# Mutating a minibinder against a Halobacillus OB-fold protein

The target was a Zn-ribbon domain-containing OB-fold protein from Halobacillus.

Target sequence: MGLTAKYCINCDHTLSTDKYYCPVCFSDRLEEKRLSGRGEIYSFTNIYAVPKPLADQAPYYIVLVDLEEGLRVTARYNGDHVEIGKKVELESIDRRAYYFRPIGARERD

Starting minibinder sequence: DFDFDFDEDFKDALEEALDLAKELMENLEEMSHDTYQEFIELAFELFAYYERKKKNGEVDDEEEELEKEFNYYLNIIAYFYFNPDD

Structure prediction before any mutation:
């Protein structure tokens, strides 16, 4: 399972999937691009007040992940320990929520 | 472009952040990725400052209530960003 993004052919920016036009050059020449799913935690917060659809899943972490391809994404984190700079990899996607886990002690498929 | 001086007016910064969150909730379909990203980064900086203030015993009851309210709106905004039109 891979993380995907939009890629602007005109100016070579990697963009989130919600883009229809490049925000830098305003081109509509966008392609889908598969990303490695690896990055590092830029920032995080605890979620302790949750919307009702997610109440069964609380508490959890929301993280900002700097992907190695240069795109920063908001995601959930399934590790016991969270810290800025921690190396992480995409674990799963549920609908549009990305879930990341630590790169590391165990290899996962 | 949000240049808040957290050291002087943190309670005001909290109130402004909360007002921004409420405005974003009213315009979720118009919220660009860049606007969402700027908001999330502001929110995380605000939480980091709040936690340092709390560790030093410098958070009053109003600031604590404002932070809880802001966290609640942040979660709603993040949920809709992950699940548009759910």

All structures and binding effects described here were predicted by computation, and none was measured in an experiment.

## The C-terminal tail and helix 2

The first mutant carried D85N, and its predicted engagement with the target remained steady. The mutation removed a negative charge from the binder's tail loop, but neither version could be placed reliably on the target. The starting design stayed as the template, the best design so far and the one on which the next mutant was built.

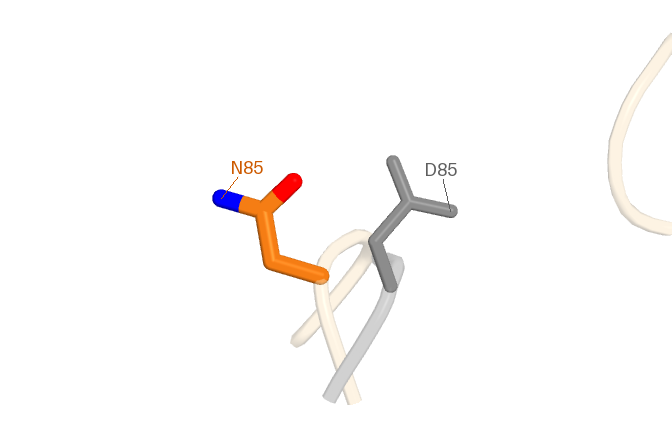
D85N with the old binder laid onto the new pose, old side chain gray and new one orange; target residues, blue in close-ups, were too distant to be drawn. Only one of the repeated predictions is pictured each time, with dashes for its possible hydrogen bonds; the text counts only contacts that most of the models share.

H33R, in helix 2, seemed to help predicted binding. With histidine the binder had no dependable placement, whereas with arginine it settled onto the target. The backbone of R33 hydrogen-bonded to target D18, and its side chain hydrogen-bonded to the backbone of target R96 and lay against target Y98. Arginine's reach and hydrogen-bond donors may have let it span these sites. This mutant became the template.

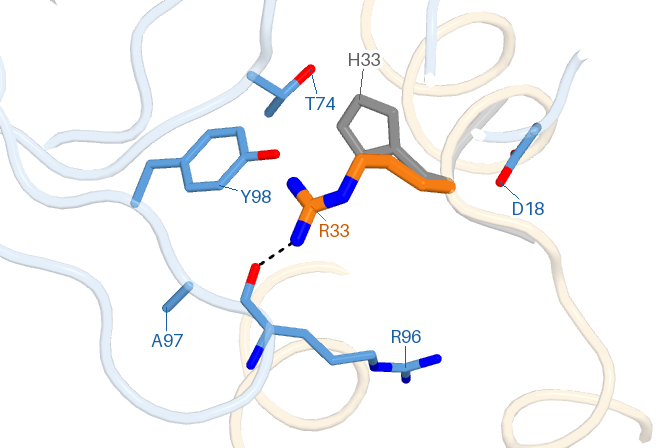
H33R with target D18, T74, R96, A97 and Y98, the old binder laid onto the new pose.

The A48K mutant engaged the target about as strongly as the template did in the model. Neither alanine nor lysine at this helix 2 position kept a lasting contact with the target, so the added length and charge apparently had nothing to act on. The mutation was not kept.

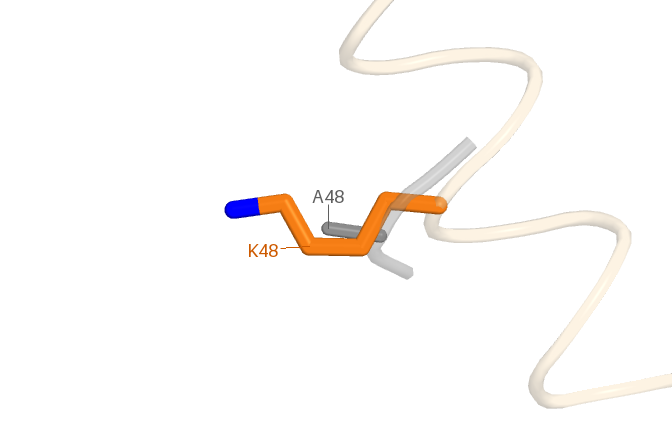
A48K, with no target residue near enough to be drawn.

Y36S and D86F, made together, were expected to weaken binding. In the template, Y36 of helix 2 rested against target T74, while D86 in the tail only grazed target L54 and Q57. The double mutant had no reliable placement. Losing the ring beside T74 could have been responsible, as could putting a hydrophobic residue at the chain's end, and the two effects were not separated. Both mutations were dropped.

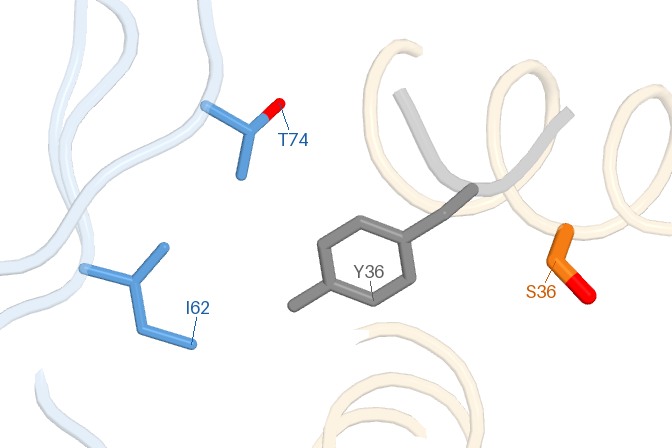
Y36S with target I62 and T74.

With D34G, recognition of the target was predicted to deteriorate. Binder D34 had formed a salt bridge with target K19, a hydrogen bond to target S16 and a backbone hydrogen bond to target D18, although it also sat near the like charge of D18. With glycine, the model found no dependable complex. The carboxylate's attractions probably outweighed that repulsion, and glycine may also have loosened helix 2. D34 stayed.

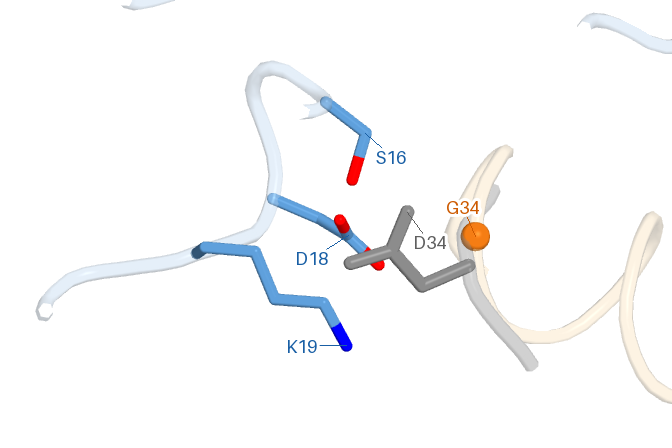
D34G with target S16, D18 and K19.

After R33A, the binder showed a loss in computed affinity relative to the template. Arginine had linked target D18, R96 and Y98, but the alanine mutant could not be positioned with any certainty. Since histidine had behaved similarly, the benefit at position 33 seemed to come from arginine itself and not merely from removing histidine. R33 was retained.

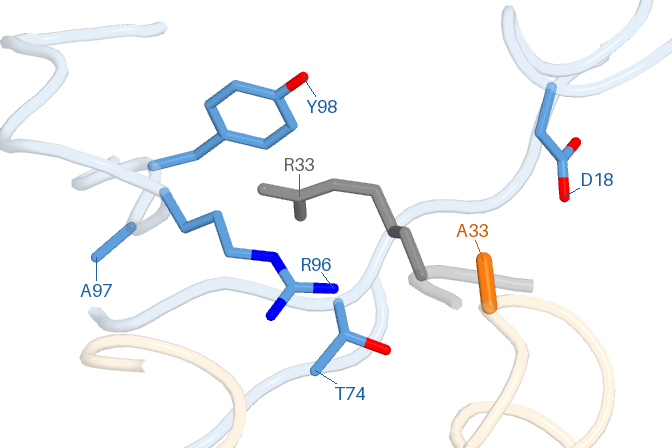
R33A with target D18, T74, R96, A97 and Y98.

## Helix 3 and its surroundings

The next mutant combined N75S and N83F, and its predicted engagement with the target intensified. In helix 3, N75 had leaned on target I47, and the smaller serine sat against target V50. In the tail, N83 had only brushed target R76 and R95, whereas phenylalanine lay against target D94, R95 and A97. Elsewhere, binder F44 gained contact with target I62 and V63.

A small residue may have let helix 3 sit closer, and the ring may have covered more of the target's surface, but neither mutation was tested alone. Both were carried into the new template.

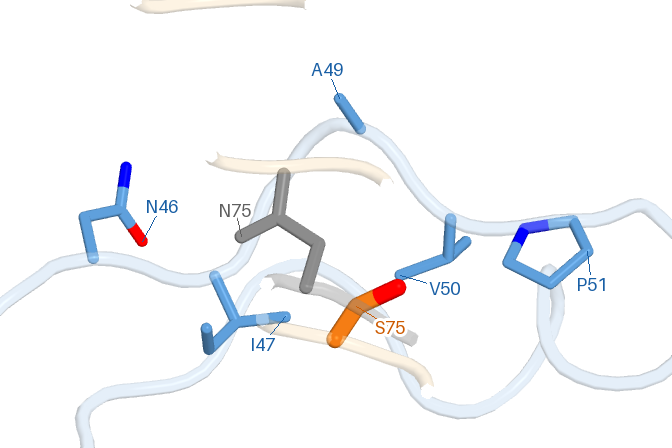
N75S with target N46, I47, A49, V50 and P51.

Y79V, in helix 3, seemed to hurt modelled binding. Both tyrosine and valine touched target L54, but binder N71 lost its hydrogen bonds to the backbone of target Y48 and A49. The shorter, branched valine may have held on to L54 only by shifting the helix, at a cost two turns away. The template kept Y79.

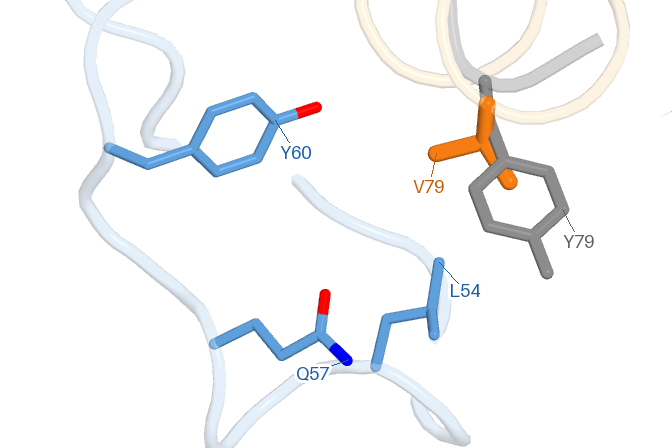
Y79V with target L54, Q57 and Y60.

The E67K mutant was predicted to engage the target less strongly than the template did. Glutamate at this helix 3 position had hydrogen-bonded to target Y48, and lysine bonded to target T45 instead. Helix 2 was also affected, as binder Q37 lost its hydrogen bond to target T74 and binder E41 left target L64. The new bond apparently did not compensate, and the charge reversal was discarded.

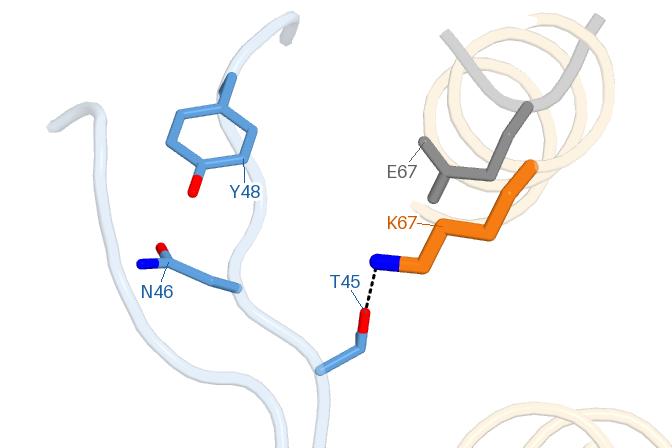
E67K with target T45, N46 and Y48.

The pair E41D and Y81H was expected to weaken binding. In helix 2, E41 had rested on target L64, while aspartate, a methylene shorter, scarcely reached target L64 and R72. In helix 3, Y81 had touched target T74, while histidine held no stable contact. Both smaller residues thus gave up packing, and this mutant alone could not show which mattered more. Neither was adopted.

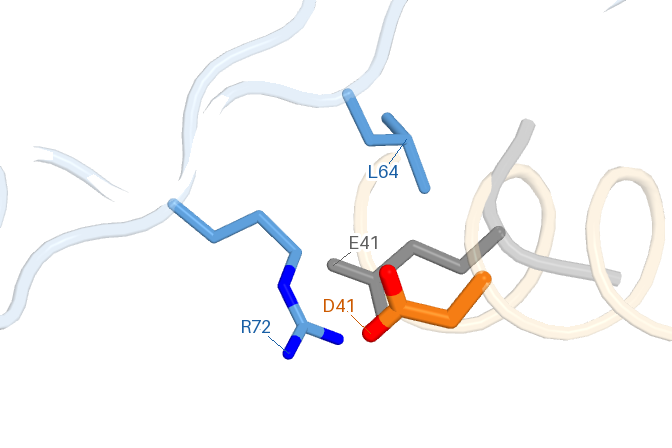
E41D with target L64 and R72.

With Y81M, predicted recognition of the target continued essentially unaltered. Methionine gave up the tyrosine's contact with target T74 and only skimmed target R96, while binder Y36 came against T74. The ring at position 81 therefore looked dispensable. This hinted that E41D had caused the preceding loss, although histidine could have carried a penalty of its own. The template was unchanged.

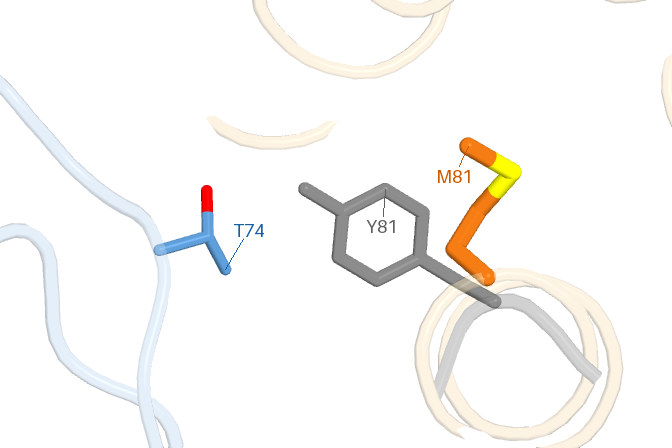
Y81M with target T74.

After F82M, the binder was about level with the template in computed affinity. F82, in helix 3, had nestled among target I62, T74, A75, R76 and A97 and shared a backbone-to-backbone hydrogen bond with target R96. Methionine lost that bond and the R76 contact but kept the rest. A flexible hydrophobic chain seemed able to fill this site much as the ring did. With no gain, F82 stayed.

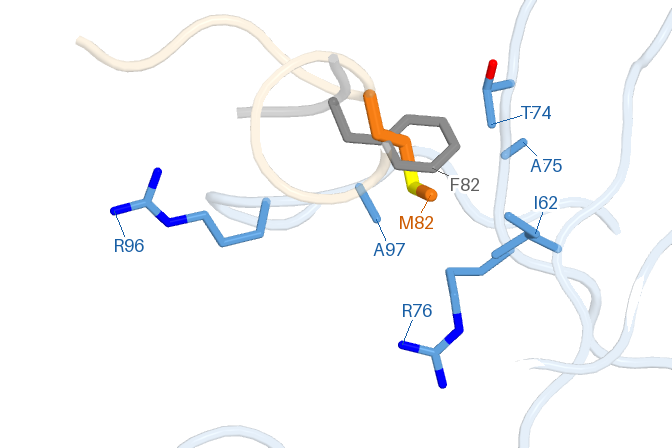
F82M with target I62, T74, A75, R76, R96 and A97, the old binder laid onto the new pose.

The E67I mutant's predicted engagement with the target faded. Isoleucine could not replace the glutamate's hydrogen bond to target Y48 and found no lasting partner. Binder N71 also lost its bond to the backbone of target A49, and binder Q37 and E41 lost the same contacts as with E67K. Together, these mutants suggested that an acceptor facing Y48 helped hold both helices in register. E67 was retained.

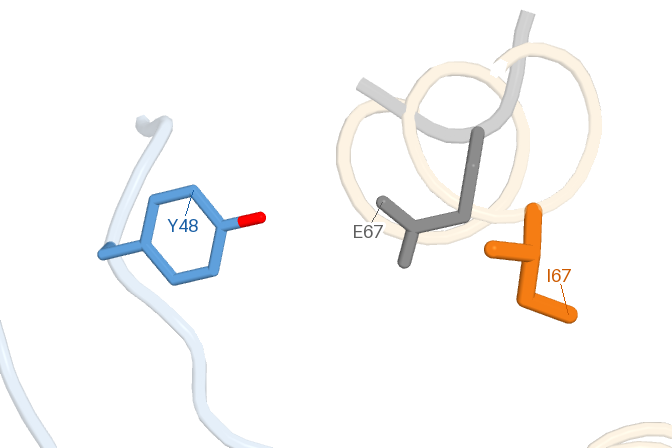
E67I with target Y48.

S75M appeared to hurt binding in the model. Serine had touched target V50, and methionine reached target A49 as well. In helix 2, however, binder F44 lost target V63 and binder F47 lost target T45. The larger side chain may have propped the binder away from those strands, so that extra local contact cost fit elsewhere. The mutation was set aside.

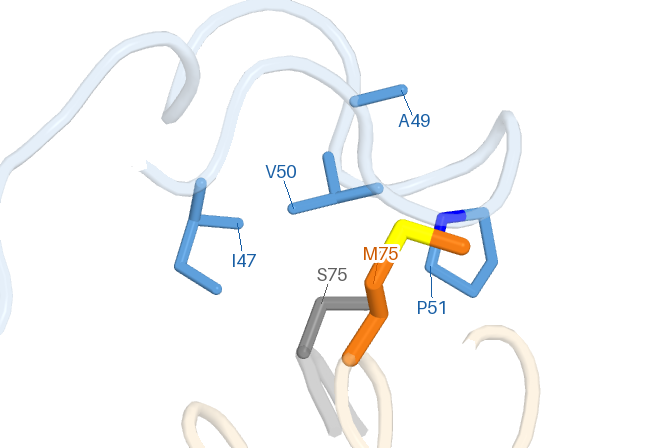
S75M with target I47, A49, V50 and P51.

## Helices 2 and 3 along target Y42 to P51

The F47Y mutant was predicted to engage the target more strongly than the template did. Phenylalanine at this helix 2 position had lain against target F44 and T45. Tyrosine kept only T45, and binder I40 lost its contact with target T74, so the contacts did not explain the gain. A hydroxyl might suit a partly exposed site, but no new hydrogen bond appeared. F47Y was carried forward into the template.

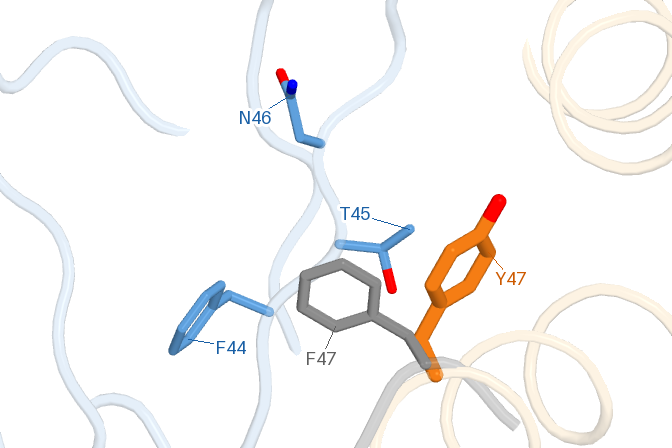
F47Y with target F44, T45 and N46.

N71V and Y72F, adjacent in helix 3, were together expected to weaken binding. N71 had hydrogen-bonded to the backbone of target N46, Y48 and A49, whereas valine made only glancing contact with A49. Y72 had covered target A49, V50 and P51, whereas phenylalanine kept just P51. Valine's side chain cannot pair with exposed backbone as an amide can, which was a plausible cause, but the missing tyrosine hydroxyl may also have mattered. Both mutations were dropped.

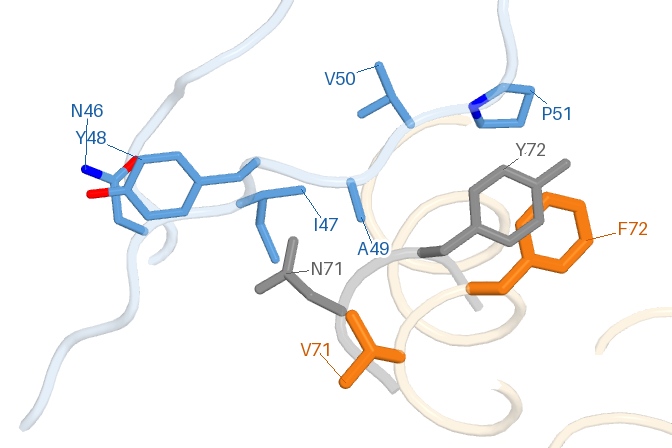
N71V and Y72F with the target segment from N46 to P51.

With S75T, recognition of the target was predicted to deteriorate sharply. Threonine kept the serine's contact with target V50, added target I47 and hydrogen-bonded to the backbone of target A49, so the local contacts did not account for the loss. Farther off, binder F44 parted from target V63 and binder Y47 from target T45, echoing S75M. Position 75 seemed to have little spare room, perhaps least of all for a branch next to the backbone. Serine stayed.

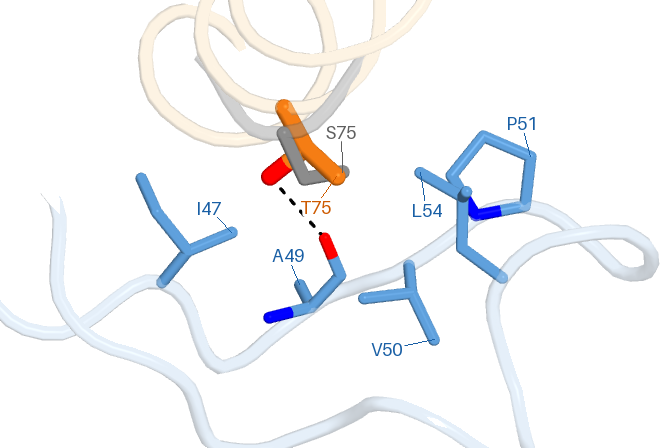
S75T with target I47, A49, V50, P51 and L54.

After A43E, the binder showed a large loss in predicted affinity relative to the template. Alanine in helix 2 had hardly met target T45, while glutamate pressed against it and formed a hydrogen bond. These added contacts did not explain the result. One possibility was that confining a carboxylate in this space cost more in lost hydration than the bond repaid. The template kept A43.

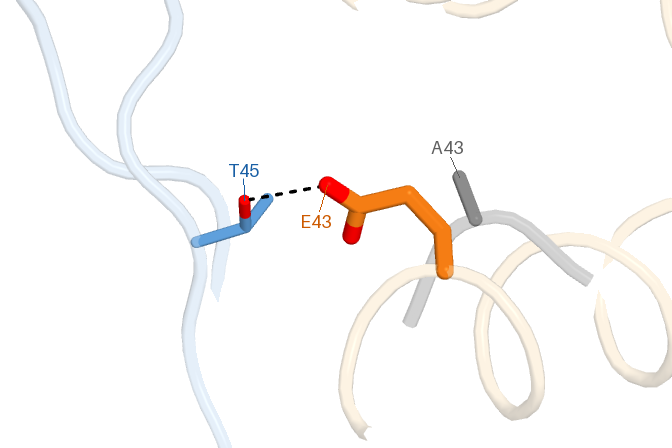
A43E with target T45.

With F44Y in binder helix 2, modelled engagement with the target intensified. The phenylalanine had contacted target S43, F44, T45, I62, V63 and L64. Tyrosine stayed against target S43 and F44, reached target I84, and hydrogen-bonded through its own backbone to target T45.

The effects spread along the binder. Its R33 gained contact with target S16 and a hydrogen bond to the backbone of target R72, and moved away from the like charge of target R96. Binder Y36 replaced binder Y81 against target T74, and binder F82 lost target I62. The gain may have come from this wider reseating, since no bond from the new hydroxyl was seen. F44Y was kept.

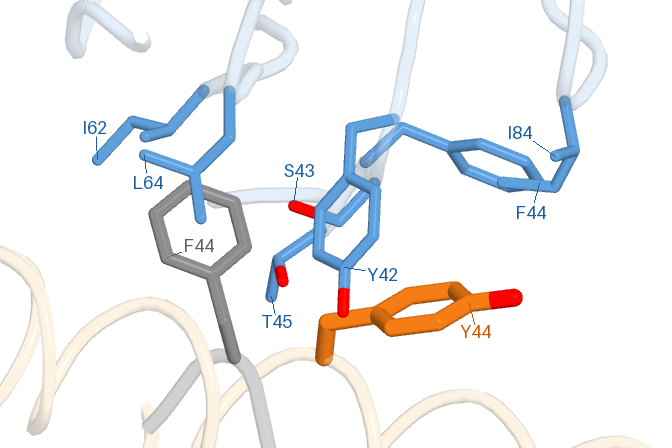
Binder F44Y with target Y42, S43, F44, T45, I62, L64 and I84.

## The whole interface

The best design carried H33R, F44Y, F47Y, N75S and N83F. Its predicted binding was far better than that of the starting design, and its interface was modelled with confidence.

Final sequence: DFDFDFDEDFKDALEEALDLAKELMENLEEMSRDTYQEFIELAYELYAYYERKKKNGEVDDEEEELEKEFNYYLSIIAYFYFFPDD

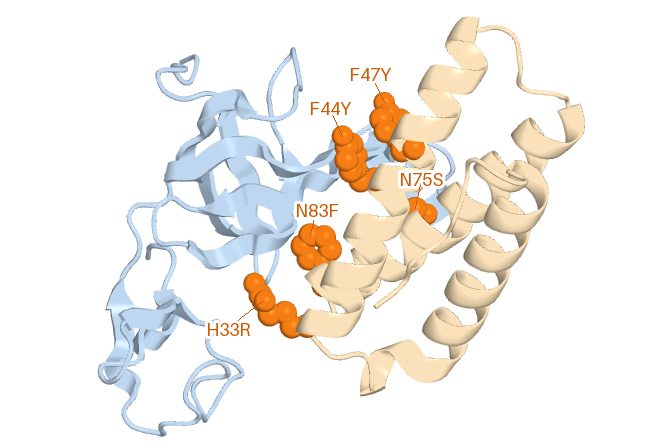
The final complex, with the target pale blue, the binder pale orange and the side chains that differ from the start shown as orange spheres.

On binder helix 2, the predictions favored arginine at 33, near target S16, D18 and the R72 backbone, and aspartate at 34, paired with target K19. They preferred tyrosine to phenylalanine at 44 and 47, along target S43 to N46. Between these sites, binder Y36, Q37, I40 and E41 covered the target's I62, L64 and T74 surface, with E41 also forming a salt bridge to target R72.

On helix 3, they favored glutamate at 67 for target Y48, a small serine at 75 beside target V50, and tyrosine over valine at 79 against target L54. Position 82 accepted either phenylalanine or methionine as its large hydrophobic residue. Binder N71 on the target's backbone, Y72 over target A49 to P51, and F83 against target D94, R95 and A97 were also favored, though only on evidence from paired mutations. Binder positions 48, 81 and 85 tolerated the single mutations tried.

The predictions argued against stripping the side chains at 33 and 34, placing lysine or isoleucine at 67, enlarging serine 75, or putting glutamate at 43. S75T and A43E both added hydrogen bonds yet gave the largest predicted losses, suggesting that where the helices meet target T45 to V50, these small side chains were worth more than extra contacts.